The target is the head decoration protein.

Target sequence: MLEQTEYTPDELFISAPVTARATIKTGVSFPARTPLMADATDAATLVEWDGTPGKAIAISARDVTNTGSDQESTVYLQGGFRIGFVNWPDAVTTNKQKRAAFLGSPVFVDDEY

Starting binder sequence: SLEERREEVIERLRRVYDRYAARPDPSPIVVNWLANMIESLSNEDDEDILELLLPVAEEFIRIVEAELAQ

This is the structural model for those sequences.
Amino acid sequence: MLEQTEYTPDELFISAPVTARATIKTGVSFPARTPLMADATDAATLVEWDGTPGKAIAISARDVTNTGSDQESTVYLQGGFRIGFVNWPDAVTTNKQKRAAFLGSPVFVDDEY
Amino acid sequence: SLEERREEVIERLRRVYDRYAARPDPSPIVVNWLANMIESLSNEDDEDILELLLPVAEEFIRIVEAELAQ
Repeated sequence: MLEQTEYTPDELFISAPVTARATIKTGVSFPARTPLMADATDAATLVEWDGTPGKAIAISARDVTNTGSDQESTVYLQGGFRIGFVNWPDAVTTNKQKRAAFLGSPVFVDDEY
Repeated sequence: SLEERREEVIERLRRVYDRYAARPDPSPIVVNWLANMIESLSNEDDEDILELLLPVAEEFIRIVEAELAQ
């Protein structure tokens, strides 16, 4: 069964996002709408957000499949996003945790705007 | 104190921002994040949020400082 029949950009975005091309570190695969954080050794290279509050700095705009090397992909760098349409890590289950992900960044998430 | 730590981290962020942004090809992701964190720490009144953000900022500063030292 296909599980993505009702997604549109208007349902994800609270406000118009700003996008950028970003380097994604080798060794990871994730779908679009995944929170991302800076790599521990290169702040300009992105990896999946590990669930630490305040460390998320972007959201993936495309599916990323590991190619065995660093690759470029489109990310959302700024904007407001509806909590229910972001692909949160399984361990992150409450709206408090989800809102805390992007504290300190120009990305925000909310359900009630 | 928490206030002293906040001011110290903001000052480190400003120094790192100035150095990083002066590079010939600075990452817009890094510049954008540094500028926003400075603003957020400067304006945040909730001590629980400050306690959460300060270690995040300190780690990011260390990563960028290491890159600048190369």

All structures and effects described here come from computation, and none has been measured in an experiment.

We begin with Met37Leu, in the binder's second helix, and predicted affinity is essentially unchanged. The methionine rests against Gly104 in a target loop, which the shorter leucine only grazes. The binder's Trp33 gains contact with the target's Lys55, while its Asn32 and Asn36 lose hydrogen bonds to the target's Gln78 and Gly104. The starting design remains the parent, the sequence on which we build.

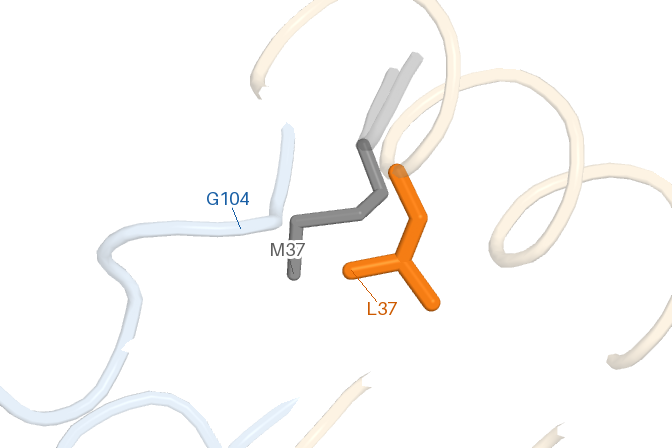
Met37Leu beside the target's Gly104, with the old side chain in gray, the new one in orange and target residues in blue. Throughout, dashed lines are the polar contacts of just the one model drawn; the text goes by what most predictions agree on, which may be fewer bonds.

In the third helix, we try Leu52Tyr. Predicted affinity decreases. Both side chains lie against the target's Pro53 and Leu103, so the larger ring finds no new partner. Perhaps the space between these loop residues accommodates extra bulk poorly. We keep the leucine.

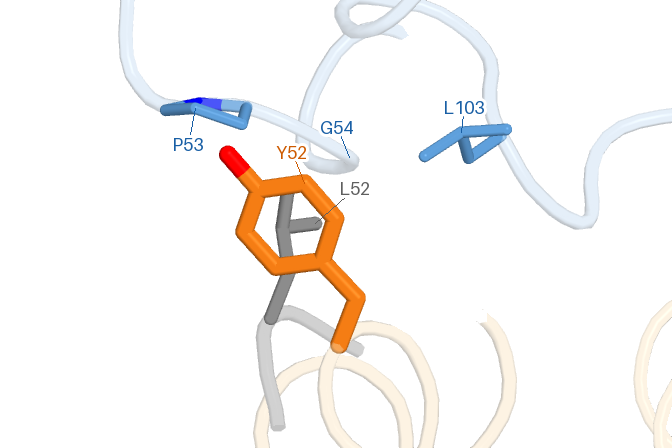
Leu52Tyr with the target's Pro53, Gly54 and Leu103.

Further along that helix comes Ile63Phe, for which predicted affinity decreases sharply. Isoleucine nestles against a target loop at Ala40, Thr41 and Ala43. With phenylalanine, the binder cannot be placed reliably, so we have no new contacts to read. A broad, rigid ring may simply not fit against this loop, and the parent stays as it is.

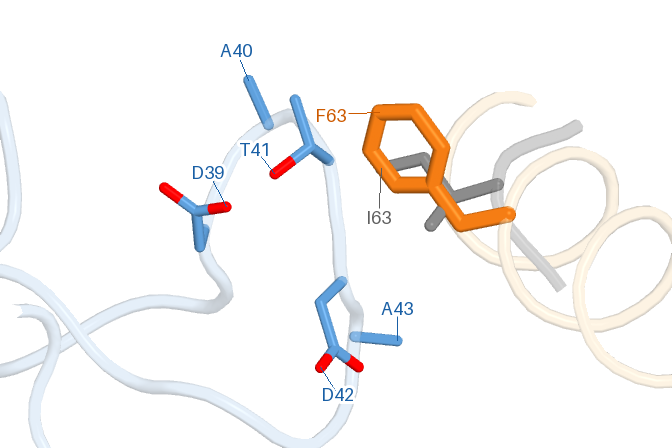
Ile63Phe at the target loop from Asp39 to Ala43.

With Leu52Val, predicted affinity increases. Valine keeps leucine's contact with the target's Pro53 but no longer reaches Leu103. Nearby, the binder's Ser40 forms a hydrogen bond to the backbone of the target's Gly104, while the binder's Asn36 and Met37 lose their interactions with that glycine. Taken with the tyrosine result, this suggests that a compact side chain lets the helices settle more comfortably. This variant becomes the parent.

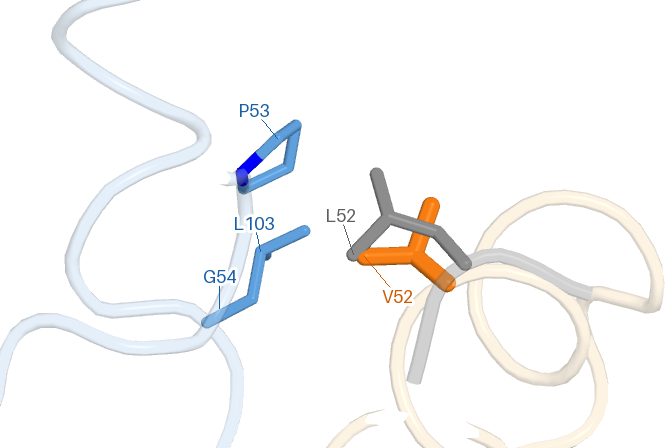
Leu52Val with the target's Pro53, Gly54 and Leu103.

Near the end of the third helix, the replacement is Glu67Gln, and predicted affinity increases. The glutamate holds a negative charge close to the target's Asp42, which is also negative. Glutamine has nearly the same shape but is neutral, and its amide can donate a hydrogen bond. It makes one to Asp42 and also bonds to the backbone of the target's Ala43, as the starting glutamate does. Trading repulsion for attraction is the likely benefit, and we carry Gln67 forward.

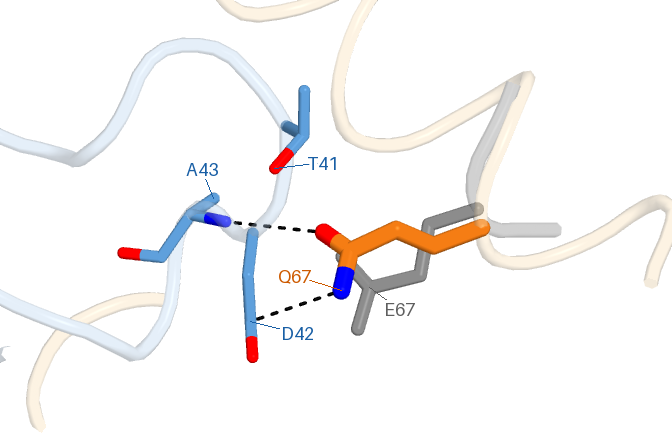
Glu67Gln beside the target's Thr41, Asp42 and Ala43.

Back in the second helix, Asn32Thr increases predicted affinity. Asparagine touches the target's Leu77 and hydrogen bonds to Gln78. Threonine gives up that bond and sits against both Leu77 and Pro106, nonpolar neighbors that may suit its methyl group. Meanwhile, the binder's Asn36 gains hydrogen bonds to the target backbone at Gly104 and Ser105, and the binder's Ser40 and Leu53 lose touch with Gly104. The benefit could lie anywhere in this rearrangement. Thr32 joins the parent.

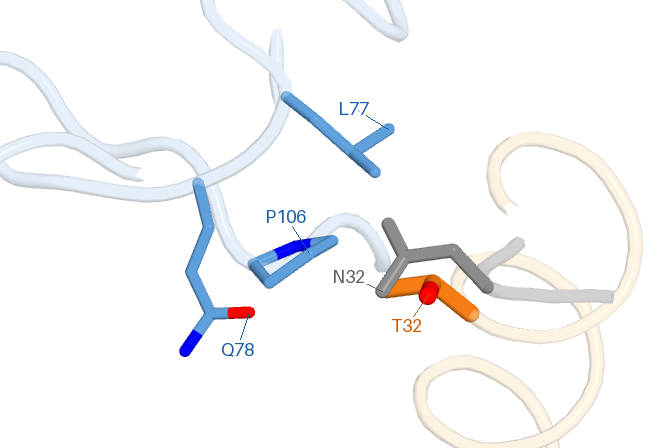
Asn32Thr among the target's Leu77, Gln78 and Pro106.

One position along, we make Trp33Arg. Predicted affinity increases. Tryptophan leans on Ile57 in a target strand. Arginine preserves that contact and adds a hydrogen bond to the backbone of the target's Gly54, plausibly because it combines a long hydrocarbon stem with a polar tip. The bond to the target's Gly104 passes from the binder's Asn36 back to Ser40, and the binder's Thr32 loses its contacts with Leu77 and Pro106. Arg33 is carried forward.

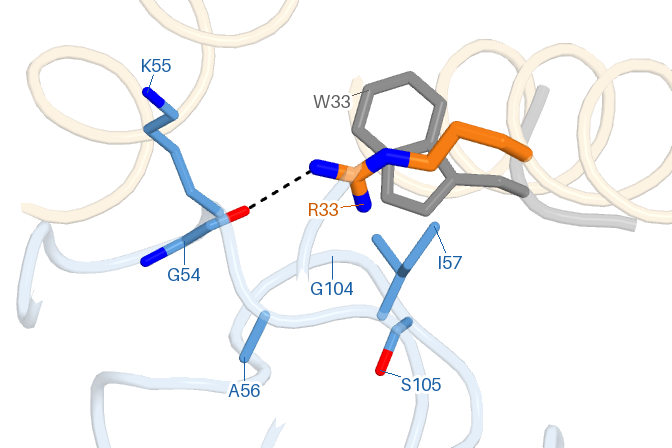
Trp33Arg near the target's Gly54, Lys55, Ile57 and Gly104.

A turn further along the same helix is Asn36Arg, and here predicted affinity decreases. Asparagine and arginine both touch the target's Pro106, so the contacts do not explain the difference. The added length and charge find no new partner, and we retain Asn36.

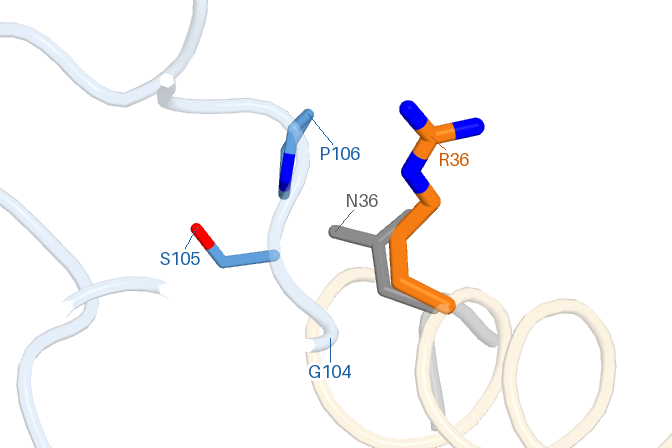
Asn36Arg beside the target's Gly104, Ser105 and Pro106.

Returning to the third helix, Ile63Leu leaves predicted affinity about the same. Leucine covers the target's Ala40, Thr41 and Ala43 just as isoleucine does. The two are the same size, and the position of the branch seems to matter little here. The parent keeps isoleucine.

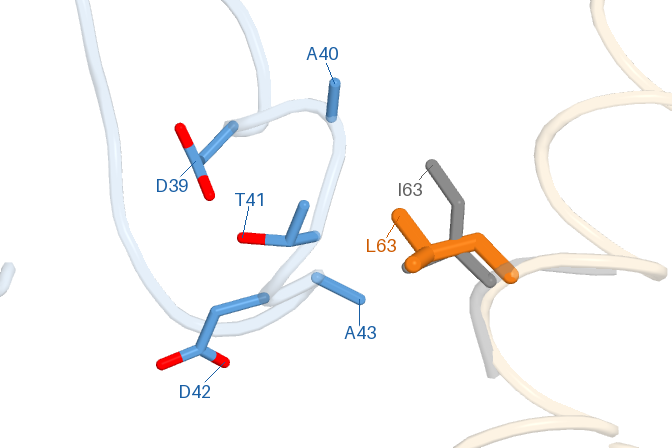
Ile63Leu at the target loop from Asp39 to Ala43.

When we make Glu59Phe in that helix, predicted affinity decreases. The glutamate forms a salt bridge with the target's Lys55. Phenylalanine can still lie against the lysine, but it has no negative charge to offer, and nonpolar contact appears to be a poor substitute for the ion pair. Glu59 stays.

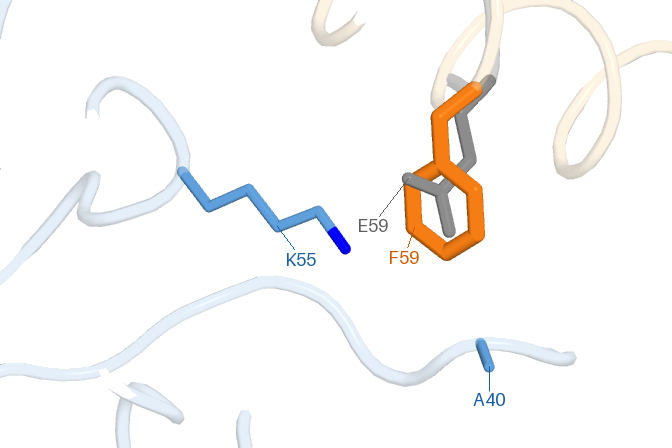
Glu59Phe with the target's Ala40 and Lys55.

Next is Ile63Lys, with no appreciable change in predicted affinity. Lysine maintains isoleucine's contacts with the target's Ala40, Thr41 and Ala43, and reaches on to hydrogen bond with the backbone of Asp39. The binder's Leu53 also regains the target's Gly104. Lysine's flexible carbon chain can apparently stand in for an aliphatic residue, but the added bond brings no net gain, so the parent is unchanged.

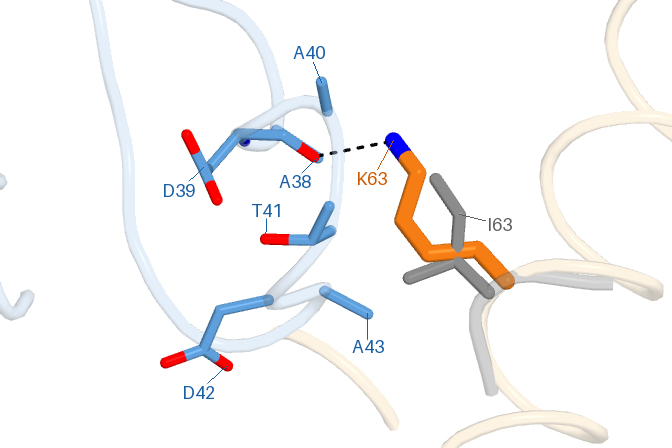
Ile63Lys along the target's residues Ala38 to Ala43.

Over in the first helix, we try Tyr20Arg. Predicted affinity holds steady. The tyrosine only brushes the target's Ala44, and arginine makes no lasting contact with the target. There seems to be little to lose at this edge of the interface, and we leave the tyrosine in place.

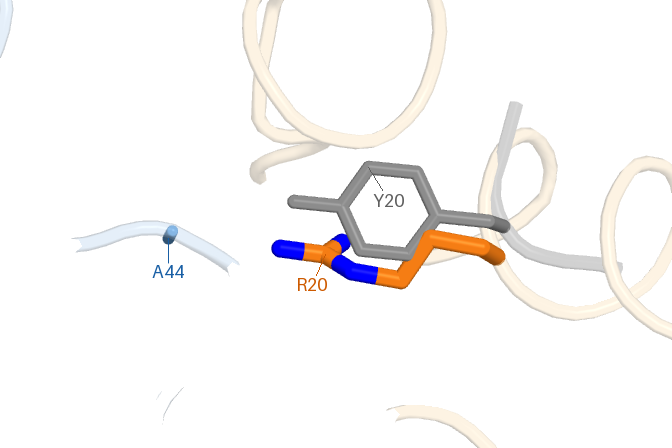
Tyr20Arg near the target's Ala44.

With Arg33Leu, in the second helix, predicted affinity decreases steeply. Leucine still meets the target's Ile57, but its side chain cannot make arginine's hydrogen bond to the Gly54 backbone. The binder's Ser40 also loses its bond to the target's Gly104, although the binder's Leu53 gains contact there. Tryptophan, arginine and leucine all touch Ile57, so arginine's advantage probably comes from its reach and polar tip. We keep it.

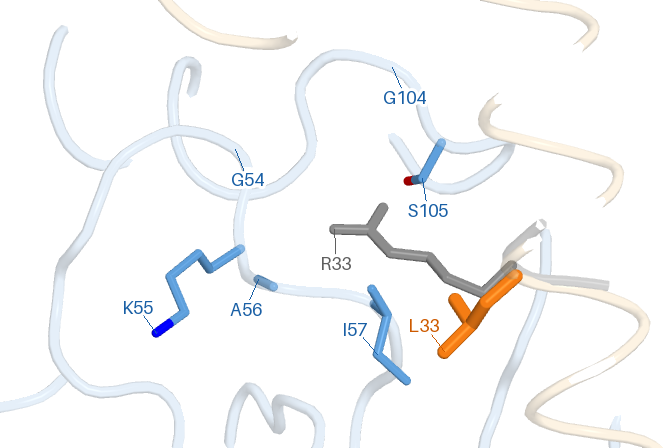
Arg33Leu near the target's Gly54, Lys55, Ile57 and Gly104.

Val56Asp, in the third helix, produces a large decrease in predicted affinity. Valine fits against the target's Gly54 and Lys55. You might expect aspartate to pair with the lysine, but it touches only Gly54, and the binder's Ser40 loses its bond to the target's Gly104 too. Shielding a charge from water without giving it a partner is costly, which may be what happens here. Valine remains.

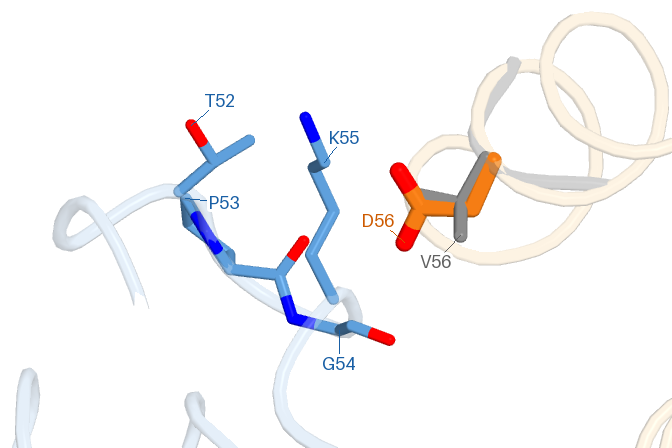
Val56Asp beside the target's Pro53, Gly54 and Lys55.

Now consider Gln67Leu, where predicted affinity decreases. Glutamine hydrogen bonds to the target's Asp42 and to the Ala43 backbone, whereas leucine merely touches Ala43. The binder's Ile63 also slips away from the target's Thr41. Leucine is as neutral as glutamine, so this position seems to need hydrogen bonding as well as freedom from negative charge. The parent retains Gln67.

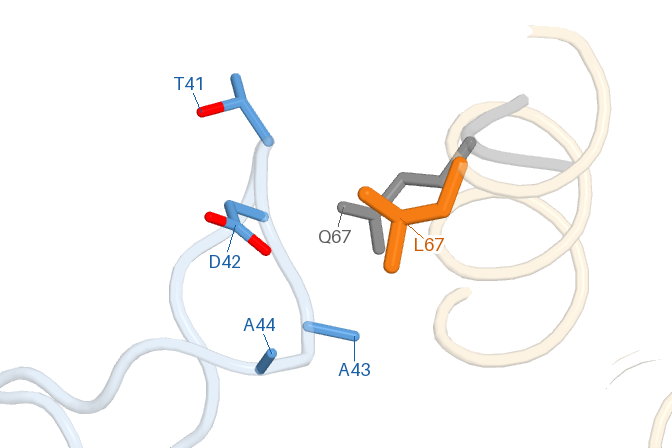
Gln67Leu with the target's Thr41, Asp42, Ala43 and Ala44.

For Leu53Val, also in the third helix, predicted affinity hardly moves. Valine keeps leucine's contact with the target's Leu103 and adds Gly104. The binder's Ile49 now reaches Leu103 as well, while its Ser40 loses the bond to Gly104. These shifts may offset one another, and we stay with leucine.

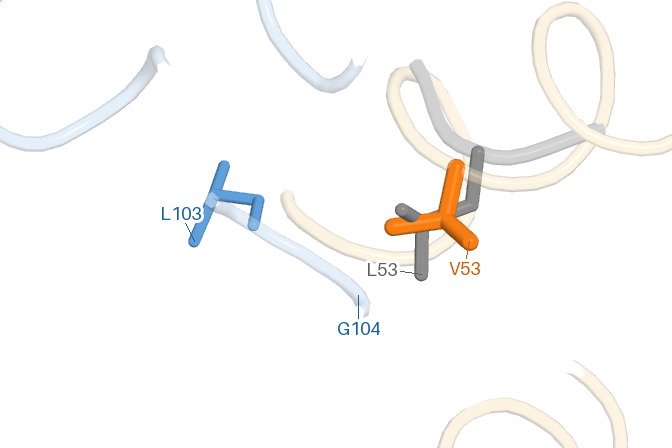
Leu53Val beside the target's Leu103 and Gly104.

Early in the second helix, we make Ile29Gln, and predicted affinity decreases. Isoleucine sits against Ala22 and Leu77, a nonpolar patch on the target's strands. Glutamine leaves that patch for a hydrogen bond to the backbone of the target's Arg21, and the binder's Arg33 loses its bond to the target's Gly54. The new bond apparently cannot repay those losses, so Ile29 stays.

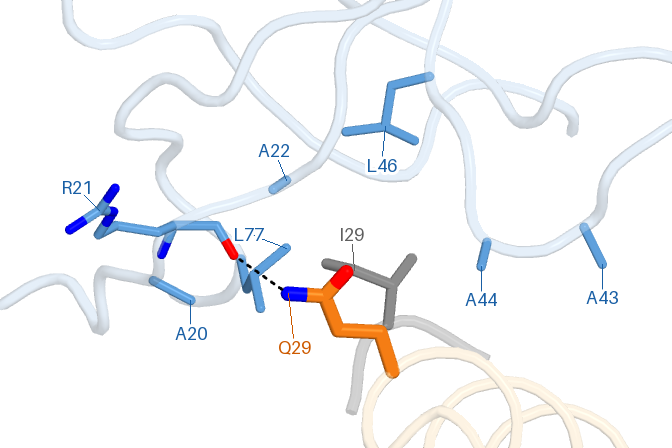
Ile29Gln among the target's Arg21, Ala22, Leu46 and Leu77.

In the third helix, Val52His decreases predicted affinity sharply. Like valine, histidine touches the target's Pro53, and it even adds a hydrogen bond to that residue's backbone, while the binder's Leu53 picks up the target's Gly104. The contacts alone do not account for the drop. Still, both rings tried here fare poorly and valine improves on leucine, which points to a preference for a small side chain. We keep Val52.

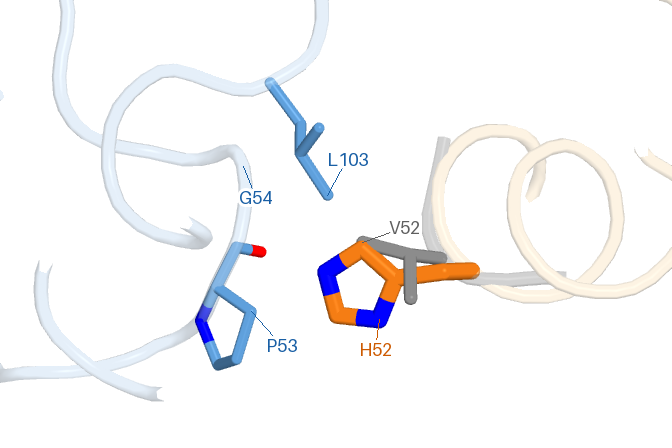
Val52His with the target's Pro53, Gly54 and Leu103.

With Arg5Trp, near the start of the first helix, predicted affinity is much the same. Neither side chain has a stable contact with the target, which probably explains the indifference. The binder's Ile49 and Leu53 gain contacts with the target's Leu103 and Gly104, respectively, to no evident benefit. The parent is unchanged.

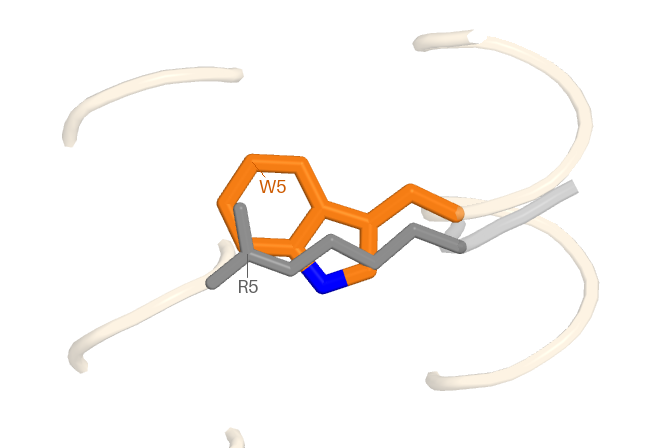
Arg5Trp, with no target residue close enough to be drawn.

The best design overall therefore carries Asn32Thr, Trp33Arg, Leu52Val and Glu67Gln. Its predicted affinity is far higher than that of the starting design, and its interface is modelled with confidence.

Final binder sequence: SLEERREEVIERLRRVYDRYAARPDPSPIVVTRLANMIESLSNEDDEDILEVLLPVAEEFIRIVEAQLAQ

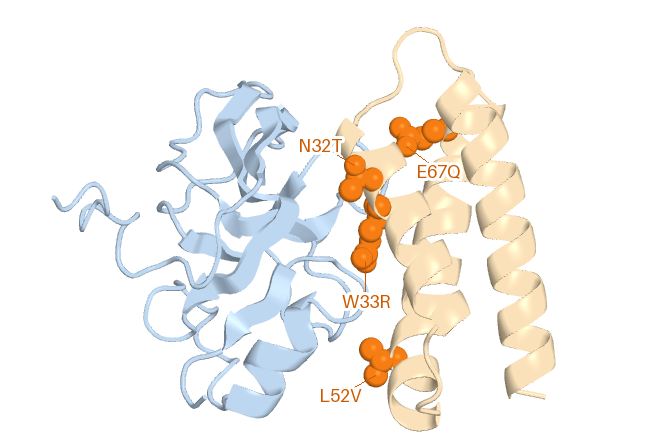
The whole final complex, with the target in pale blue, the binder in pale orange and the side chains that differ from the start as orange spheres.

So what does this target want? The predictions favor an interface carried by the binder's second and third helices. On the second, they favor nonpolar Ile29 against the target's Ala22 and Leu77, and the long, polar-tipped Arg33, which spans the target's Ile57 and Gly54 backbone. Threonine is preferred to asparagine at binder position 32, though its own contacts do not persist, and asparagine is preferred to arginine at 36.

On the third helix, the predictions favor compact valines at 52 and 56 against the target's Pro53 to Lys55 loop, a negative charge at 59 for the target's Lys55, and a neutral hydrogen bond donor at 67 for the target's Asp42. Binder position 53 accepts leucine or valine, and 63 accepts isoleucine, leucine or lysine. The binder's Val30 and Phe60 also meet target alanines, but their preferences are untested.

The predictions argue against rings at binder positions 52 and 63, negative charge at 56 and 67, and nonpolar replacements that erase the polar interactions at 33, 59 and 67. They favor new hydrogen bonds where the side chain also suits the space and preserves the packing around it.